A strand edge, exposed aromatic rings and scattered charges each ask something different of a partner, and this site on pyruvate-flavodoxin oxidoreductase from Nostocaceae combined them all. A minibinder of 64 residues had to pair with backbone, cover hydrophobic surface and accommodate polar groups at once.

The target sequence was: MSTAMHNQKAAVDSGQWLLYRFNPDRIKQGENPLQLDSRTPKLPLEQYMYLENRFKMLTKSNQEAAQQLLKEAQADVKTRWQMYQYLAARNYEIEQ

The starting binder was: SYIRRMIREFARFMAGVGYSPEWFEENDLIFVRIRLASGRILEQVMYLDENGDLVVIFEREVPQ

Folding the sequences together gives this model.
Amino acid sequence: MSTAMHNQKAAVDSGQWLLYRFNPDRIKQGENPLQLDSRTPKLPLEQYMYLENRFKMLTKSNQEAAQQLLKEAQADVKTRWQMYQYLAARNYEIEQ
Amino acid sequence: SYIRRMIREFARFMAGVGYSPEWFEENDLIFVRIRLASGRILEQVMYLDENGDLVVIFEREVPQ
Repeated sequence: MSTAMHNQKAAVDSGQWLLYRFNPDRIKQGENPLQLDSRTPKLPLEQYMYLENRFKMLTKSNQEAAQQLLKEAQADVKTRWQMYQYLAARNYEIEQ
Repeated sequence: SYIRRMIREFARFMAGVGYSPEWFEENDLIFVRIRLASGRILEQVMYLDENGDLVVIFEREVPQ
């Protein structure tokens, strides 16, 4: 298994990448048009970011900037996860 | 066309939560750019699957 495939799995498992599908025609059947394909993030984001060479080098060259970047990335992941969970959880009634 | 309708409906859906994504279609793929609260820009790549779903298949951060 290639390093690229391992990093992609970590990106999904940490919540860095959100996988989903969308079909508005499902509303006619009373279904939510957005379906999350990602599961609740379980990998700590720091572990994923350490796999990226840019972050790894930053932790060695500027520890304060690395901590700030991690904090911002954690907030982004949290906000996106909450938003997509909200969208995927909305109720729809069958029209007609 | 079907794919353009799906993209328009997706854009409307995302506008409901305050997003105004830019998008374009190339080679049967859809590219969508989303600006995060941190200022980071993500580009999502979608395709239309056999069930008629727009499916995210990969994502990258756009360098600033």

All structures and binding outcomes here were computed rather than measured.

In the starting model, the binder's fourth strand paired with the backbone of target Tyr20 and Phe22. Its first helix covered a hydrophobic patch running from target Phe22 to Leu87, while its second and third strands met target Asp76 and Arg80. Each step mutated the current lead, the best design up to that point.

The first step, A37P, changed a binder loop alanine that only grazed target Asp76. Its predicted effect on binding was null, and the starting design was retained. Proline made the same glancing contact, suggesting that the loop tolerated a more rigid residue without profiting from it.

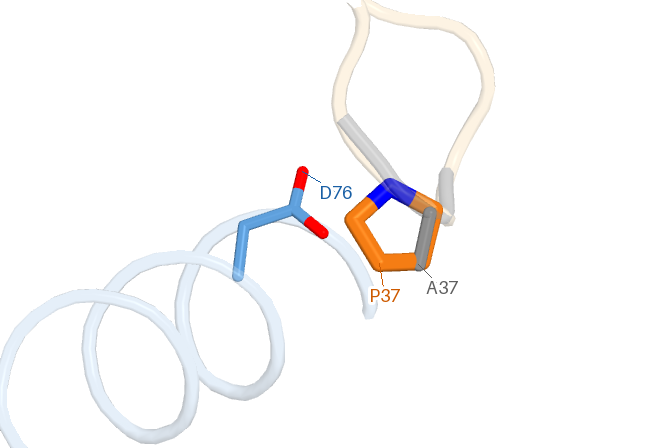
A37P is shown beside target Asp76, with the old side chain gray, the new one orange and target residues blue. The close-ups each come from a single predicted structure, whose polar contacts are dashed; a bond that most other predictions lack is treated as absent in the text.

R40I replaced an arginine on the binder's third strand that formed a salt bridge with target Asp76. The modelled complex seemed just as tightly bound, and arginine stayed. Isoleucine made no lasting target contact, but a salt bridge appeared between binder Glu61 and target Arg54, possibly offsetting the loss.

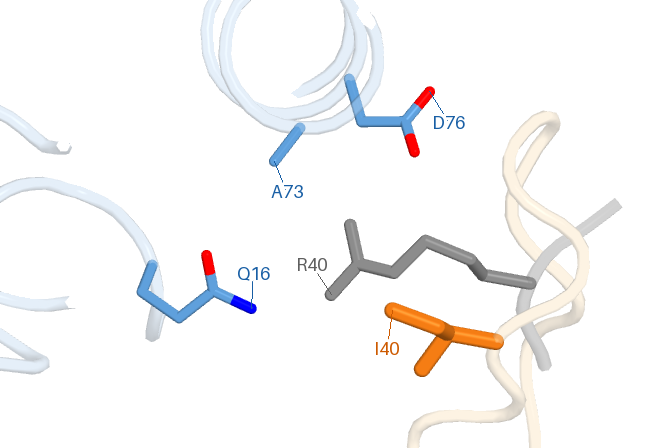
R40I is shown with target Gln16, Ala73 and Asp76.

In the binder's first helix, F10M removed a ring that lay against target Tyr20 and Phe22. The computed effect on binding was favorable, and this variant became the current lead. Met10 touched only Phe22, while binder Met14 now reached target Tyr20 and Tyr84. A slimmer, flexible side chain may have let the helix settle more comfortably against these rings.

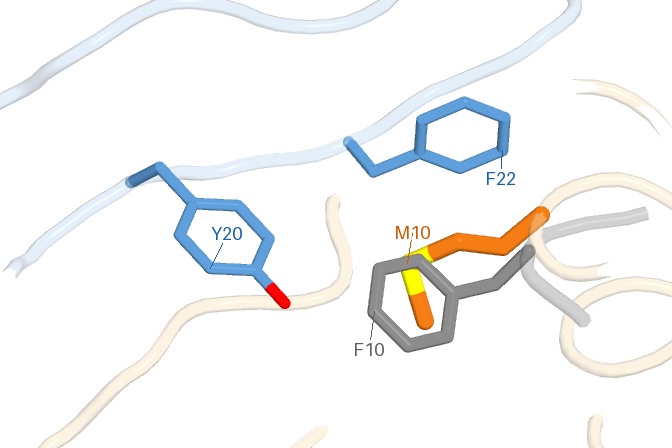
F10M is shown with target Tyr20 and Phe22.

D53Q altered a fourth-strand aspartate that paired with target Arg21 and Arg26 and hydrogen-bonded to Asn23. The complex was predicted to form less readily, and the mutation was dropped. Glutamine rested against Arg21 and Asn23 without those polar bonds, so the negative charge probably mattered beside the arginines.

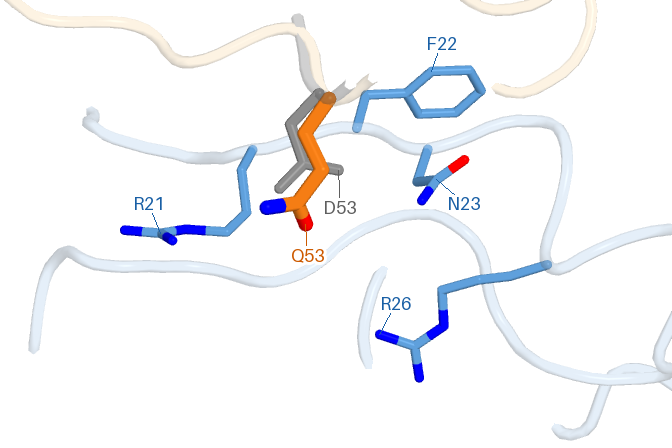
D53Q is shown with target Arg21, Phe22, Asn23 and Arg26.

Q44R changed a third-strand glutamine that leaned on target Tyr20 and hydrogen-bonded to both it and Tyr84. As far as predicted binding went, it was strongly detrimental, and glutamine was kept. Arginine held on to Tyr20 but lost the bond to Tyr84, and binder Val17 and Tyr19 lost packing against the target helix. The longer, charged side chain may have fitted poorly between the tyrosines.

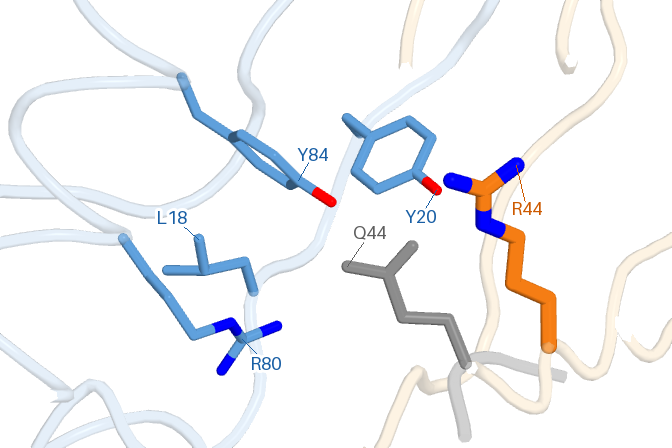
Q44R is shown with target Leu18, Tyr20, Arg80 and Tyr84.

R40K exchanged the binder arginine paired with target Asp76 for another positive residue. The prediction for binding was unfavorable, leaving the current lead unchanged. Lysine found no stable partner, so charge alone did not preserve the salt bridge. Since isoleucine had lost that bridge without penalty, its absence did not fully explain the result.

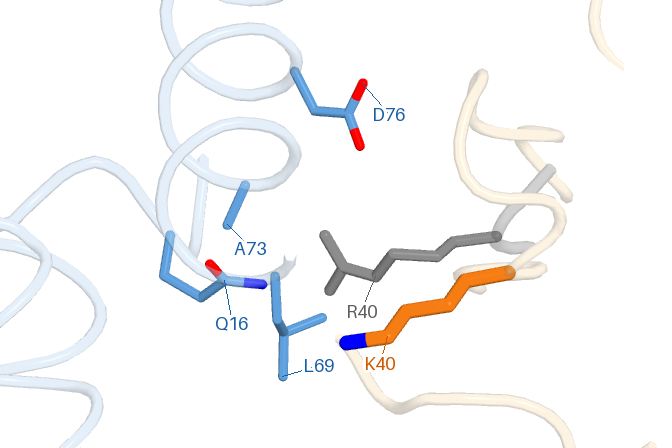
R40K is shown with target Gln16, Leu69, Ala73 and Asp76.

M10H replaced the helix methionine that touched target Phe22. The modelled complex seemed more tightly bound, and the histidine variant became the current lead. His10 kept that contact and added a hydrogen bond to target Tyr20, while binder Val17 and Leu54 regained contact with target Met83 and Phe22, respectively. A compact polar ring apparently suited a spot offering both an aromatic surface and a hydrogen-bond partner.

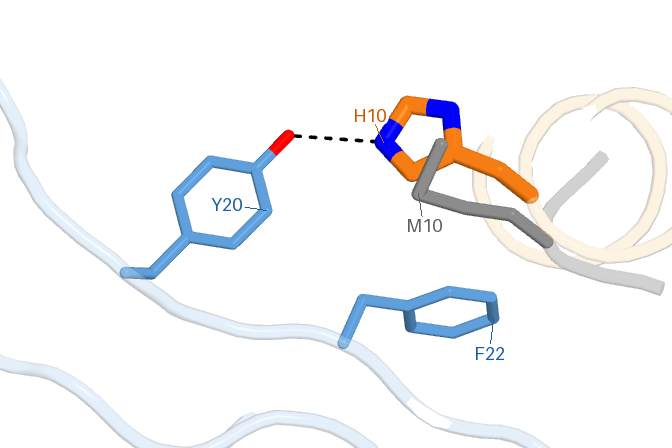
M10H is shown with target Tyr20 and Phe22.

H10W enlarged that ring, which had bonded to target Tyr20 and rested on Phe22. The computed effect on binding was detrimental, so histidine remained. Tryptophan reproduced both interactions, but binder Gln44 lost its hydrogen bond to target Tyr84, and binder Val17 left target Met83. The extra bulk probably disturbed neighboring contacts.

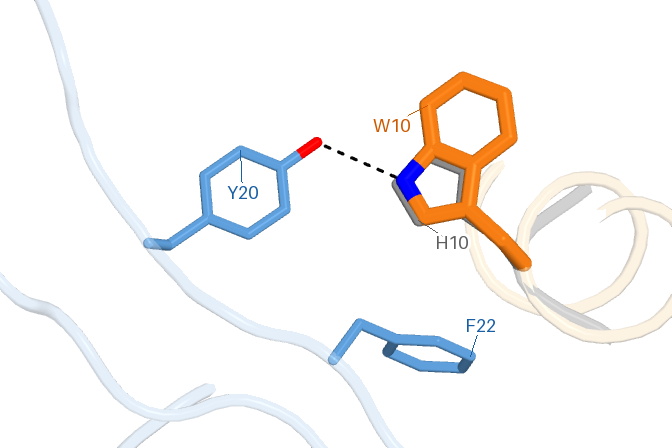
H10W is shown with target Tyr20 and Phe22.

H10Y put a phenol in place of the same histidine, beside target Tyr20 and Phe22. The complex was expected to form less readily, and tyrosine was not adopted. It touched both rings and hydrogen-bonded to Tyr20, yet the bond from binder Gln44 to target Tyr84 again disappeared. Larger rings thus seemed to satisfy their own partners at a neighbor's expense.

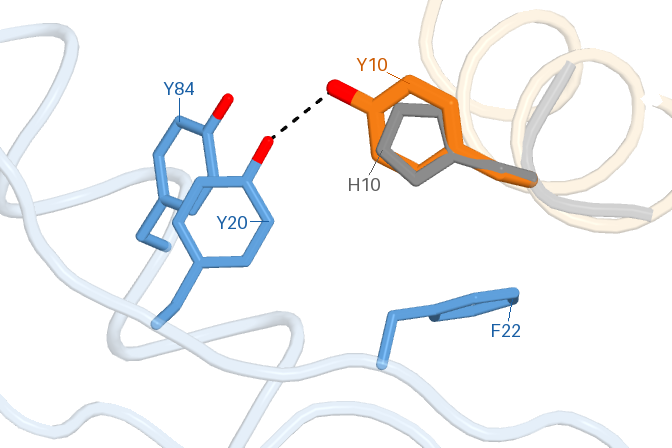
H10Y is shown with target Tyr20, Phe22 and Tyr84.

On the binder's fourth strand, F58Y added a hydroxyl to the ring lying against target Trp17. For predicted binding the mutation was neutral, and phenylalanine stayed. Tyrosine met Trp17 too, suggesting that the ring supplied the contact and the hydroxyl added little.

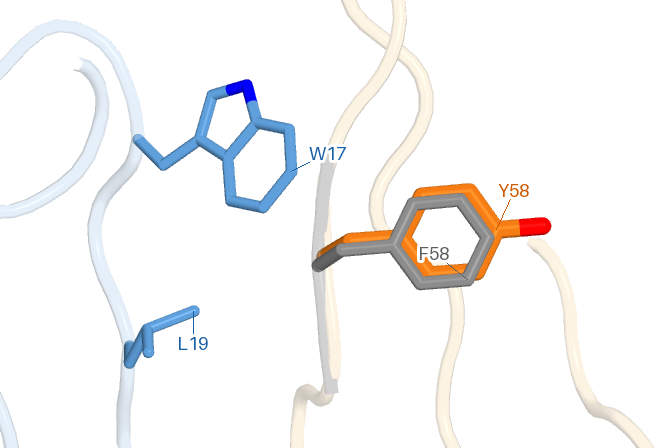
F58Y is shown with target Trp17 and Leu19.

R40D reversed the charge of the binder residue paired with target Asp76. The binding prediction was strongly unfavorable, and the mutation was discarded. Asp40 had no persistent target contact, the binder shifted, and its Val17 and Tyr19 lost their hold around target Met83. Repulsion from Asp76 could explain why this cost more than isoleucine or lysine had.

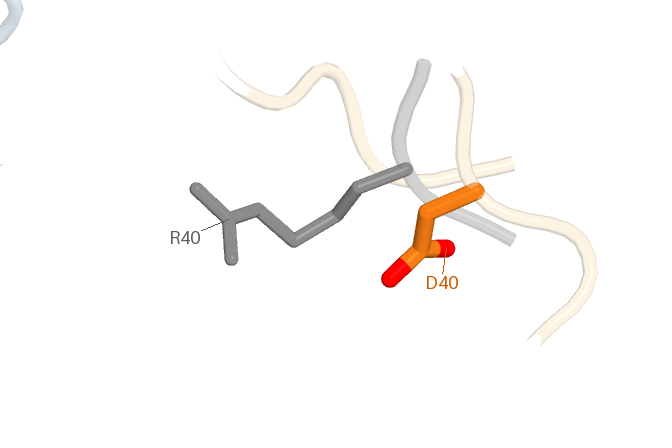
R40D is shown with the previous binder superimposed on the new pose.

L36N made a polar residue of the second-strand leucine that nestled against target Asp76 and Arg80. The modelled complex seemed far more loosely bound, and leucine was retained. Asparagine engaged neither residue steadily, and the binder moved, losing contacts with target Met83 and Leu87. Charged residues also offer hydrocarbon surface, and leucine probably steadied the interface by covering it.

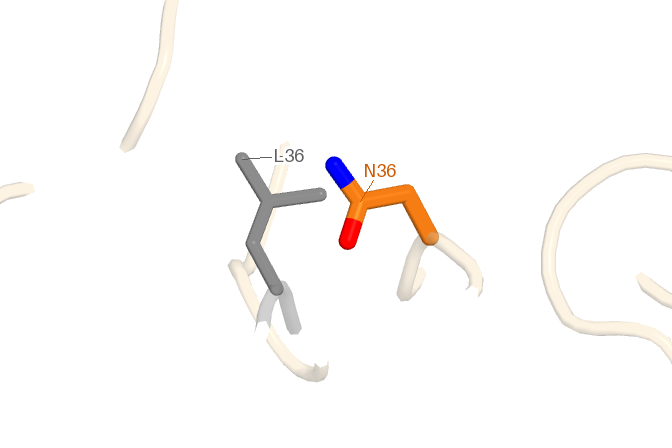
L36N is shown with the previous binder overlaid on the new pose.

F13L trimmed a first-helix residue that contacted target Phe22, Pro33, Leu34 and Leu87. Its computed effect on binding was neutral, and the current lead stood. Leucine reached all but Pro33, which suggested that this patch needed hydrophobic bulk more than aromaticity.

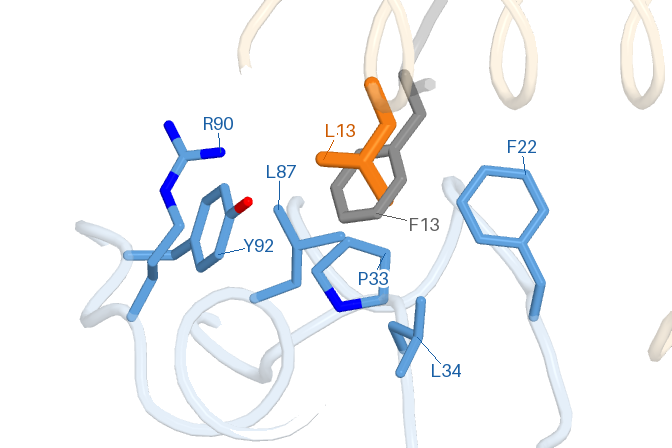
F13L is shown with target Phe22, Pro33, Leu34 and Leu87.

F13Q replaced the same phenylalanine, seated in that hydrophobic patch, with an amide. The complex was predicted to form less readily, so Phe13 stayed. Glutamine touched target Leu34 and Leu87 but neither Phe22 nor Pro33. Being close to leucine in size, it probably suffered from its polarity in these oily surroundings.

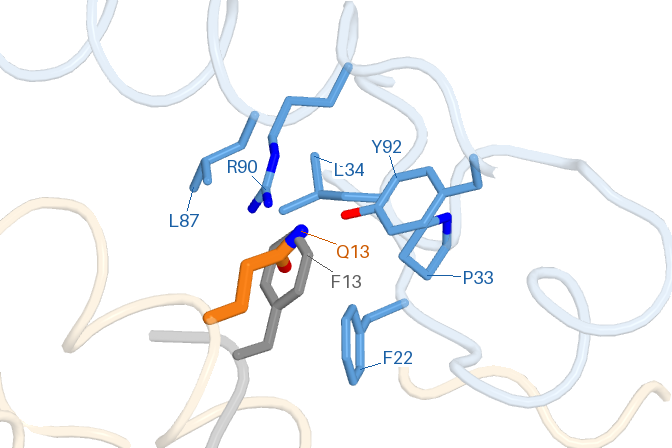
F13Q is shown with target Phe22, Pro33, Leu34 and Leu87.

Y19L changed a binder loop tyrosine that leaned against target Met83. As far as computed binding went, it was neutral and was not carried forward. Leucine preserved the contact, so either side chain apparently offered enough nonpolar surface.

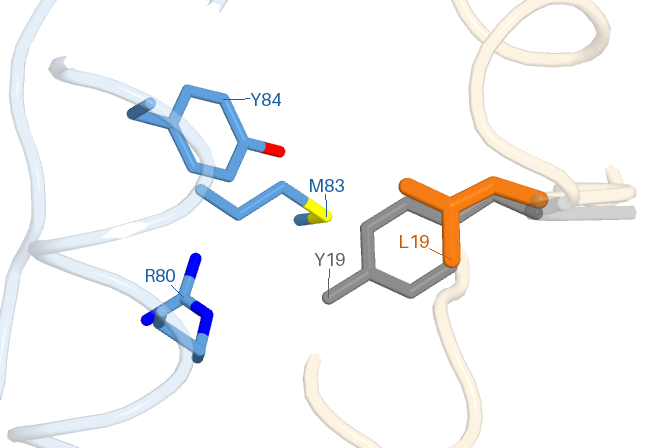
Y19L is shown with target Arg80, Met83 and Tyr84.

R40Y substituted an aromatic ring for the binder arginine that bridged to target Asp76. Its expected effect on binding was unfavorable, and arginine was kept. Tyrosine reached target Met49 and Leu69 instead, the adjacent binder loop bonded to Asp76 through its backbone, and binder Met46 left target Tyr20. This rearrangement apparently did not repay what was lost.

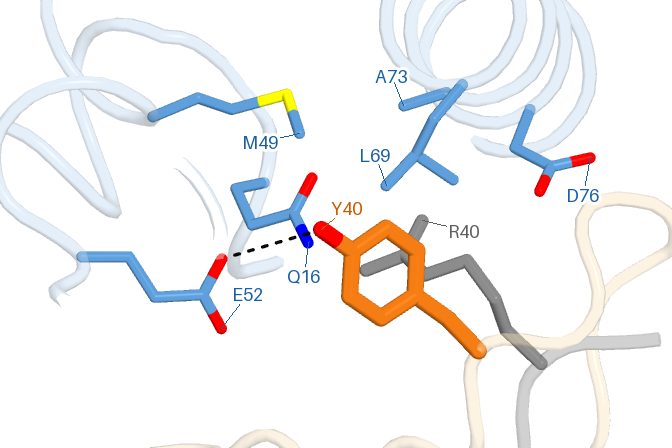
R40Y is shown with target Met49, Leu69, Ala73 and Asp76.

S38N lengthened a binder loop serine that hydrogen-bonded to target Asp76. The modelled complex seemed much more loosely bound, and serine remained. Asparagine made no enduring target contact, and the binder shifted, giving up contacts with target Met83 and Leu87. The small hydroxyl may have fitted a geometry that the longer amide could not match.

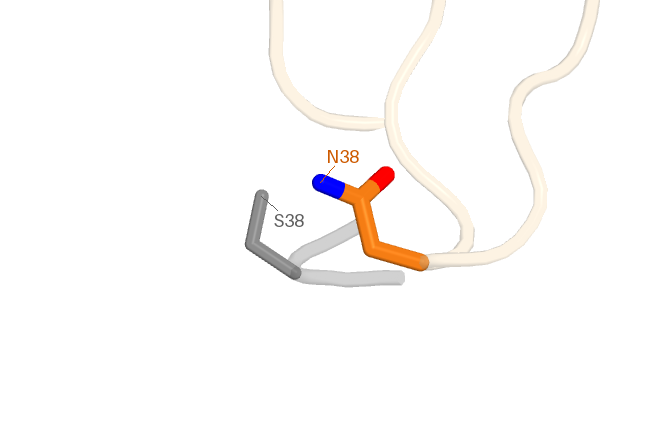
S38N is shown with the previous binder superimposed on the new pose.

The best design overall differed from the start only by F10H, reached through methionine. It was predicted to bind far better than the starting binder, and its interface was modelled with confidence.

Its sequence was: SYIRRMIREHARFMAGVGYSPEWFEENDLIFVRIRLASGRILEQVMYLDENGDLVVIFEREVPQ

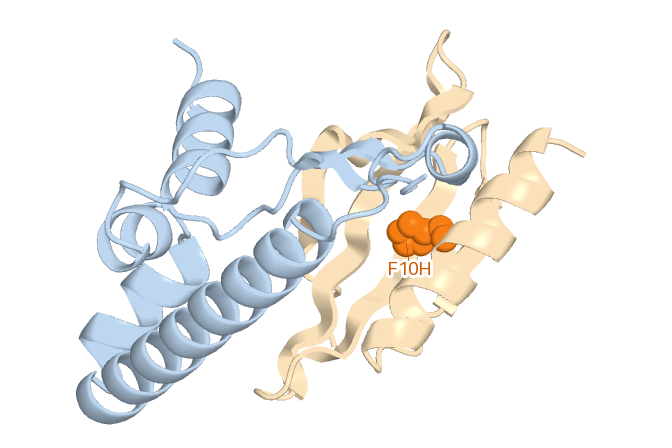
The final complex is shown with the target pale blue, the binder pale orange and the F10H side chain as orange spheres.

Taken together, the predictions favored a compact polar ring at binder position 10, able to touch target Phe22 and hydrogen-bond to Tyr20 while leaving binder Gln44 bonded to target Tyr20 and Tyr84. They also favored a hydrophobic residue at binder position 13, an acidic Asp53 facing target Arg26, and the nonpolar Leu36 and small Ser38 beside target Asp76. Binder Arg40 suited that aspartate too, although isoleucine did about as well. The backbone pairing through binder Leu54 and Val56 persisted in the final model, but neither residue was mutated.

The models tolerated proline at binder position 37, leucine at 13 or 19, and tyrosine at 58. They disfavored larger rings at 10, glutamine at 13 or 53, and lysine or tyrosine at 40. The heaviest predicted penalties, and so the changes most worth avoiding, came from arginine at 44, asparagine at 36 or 38, and a negative charge at 40.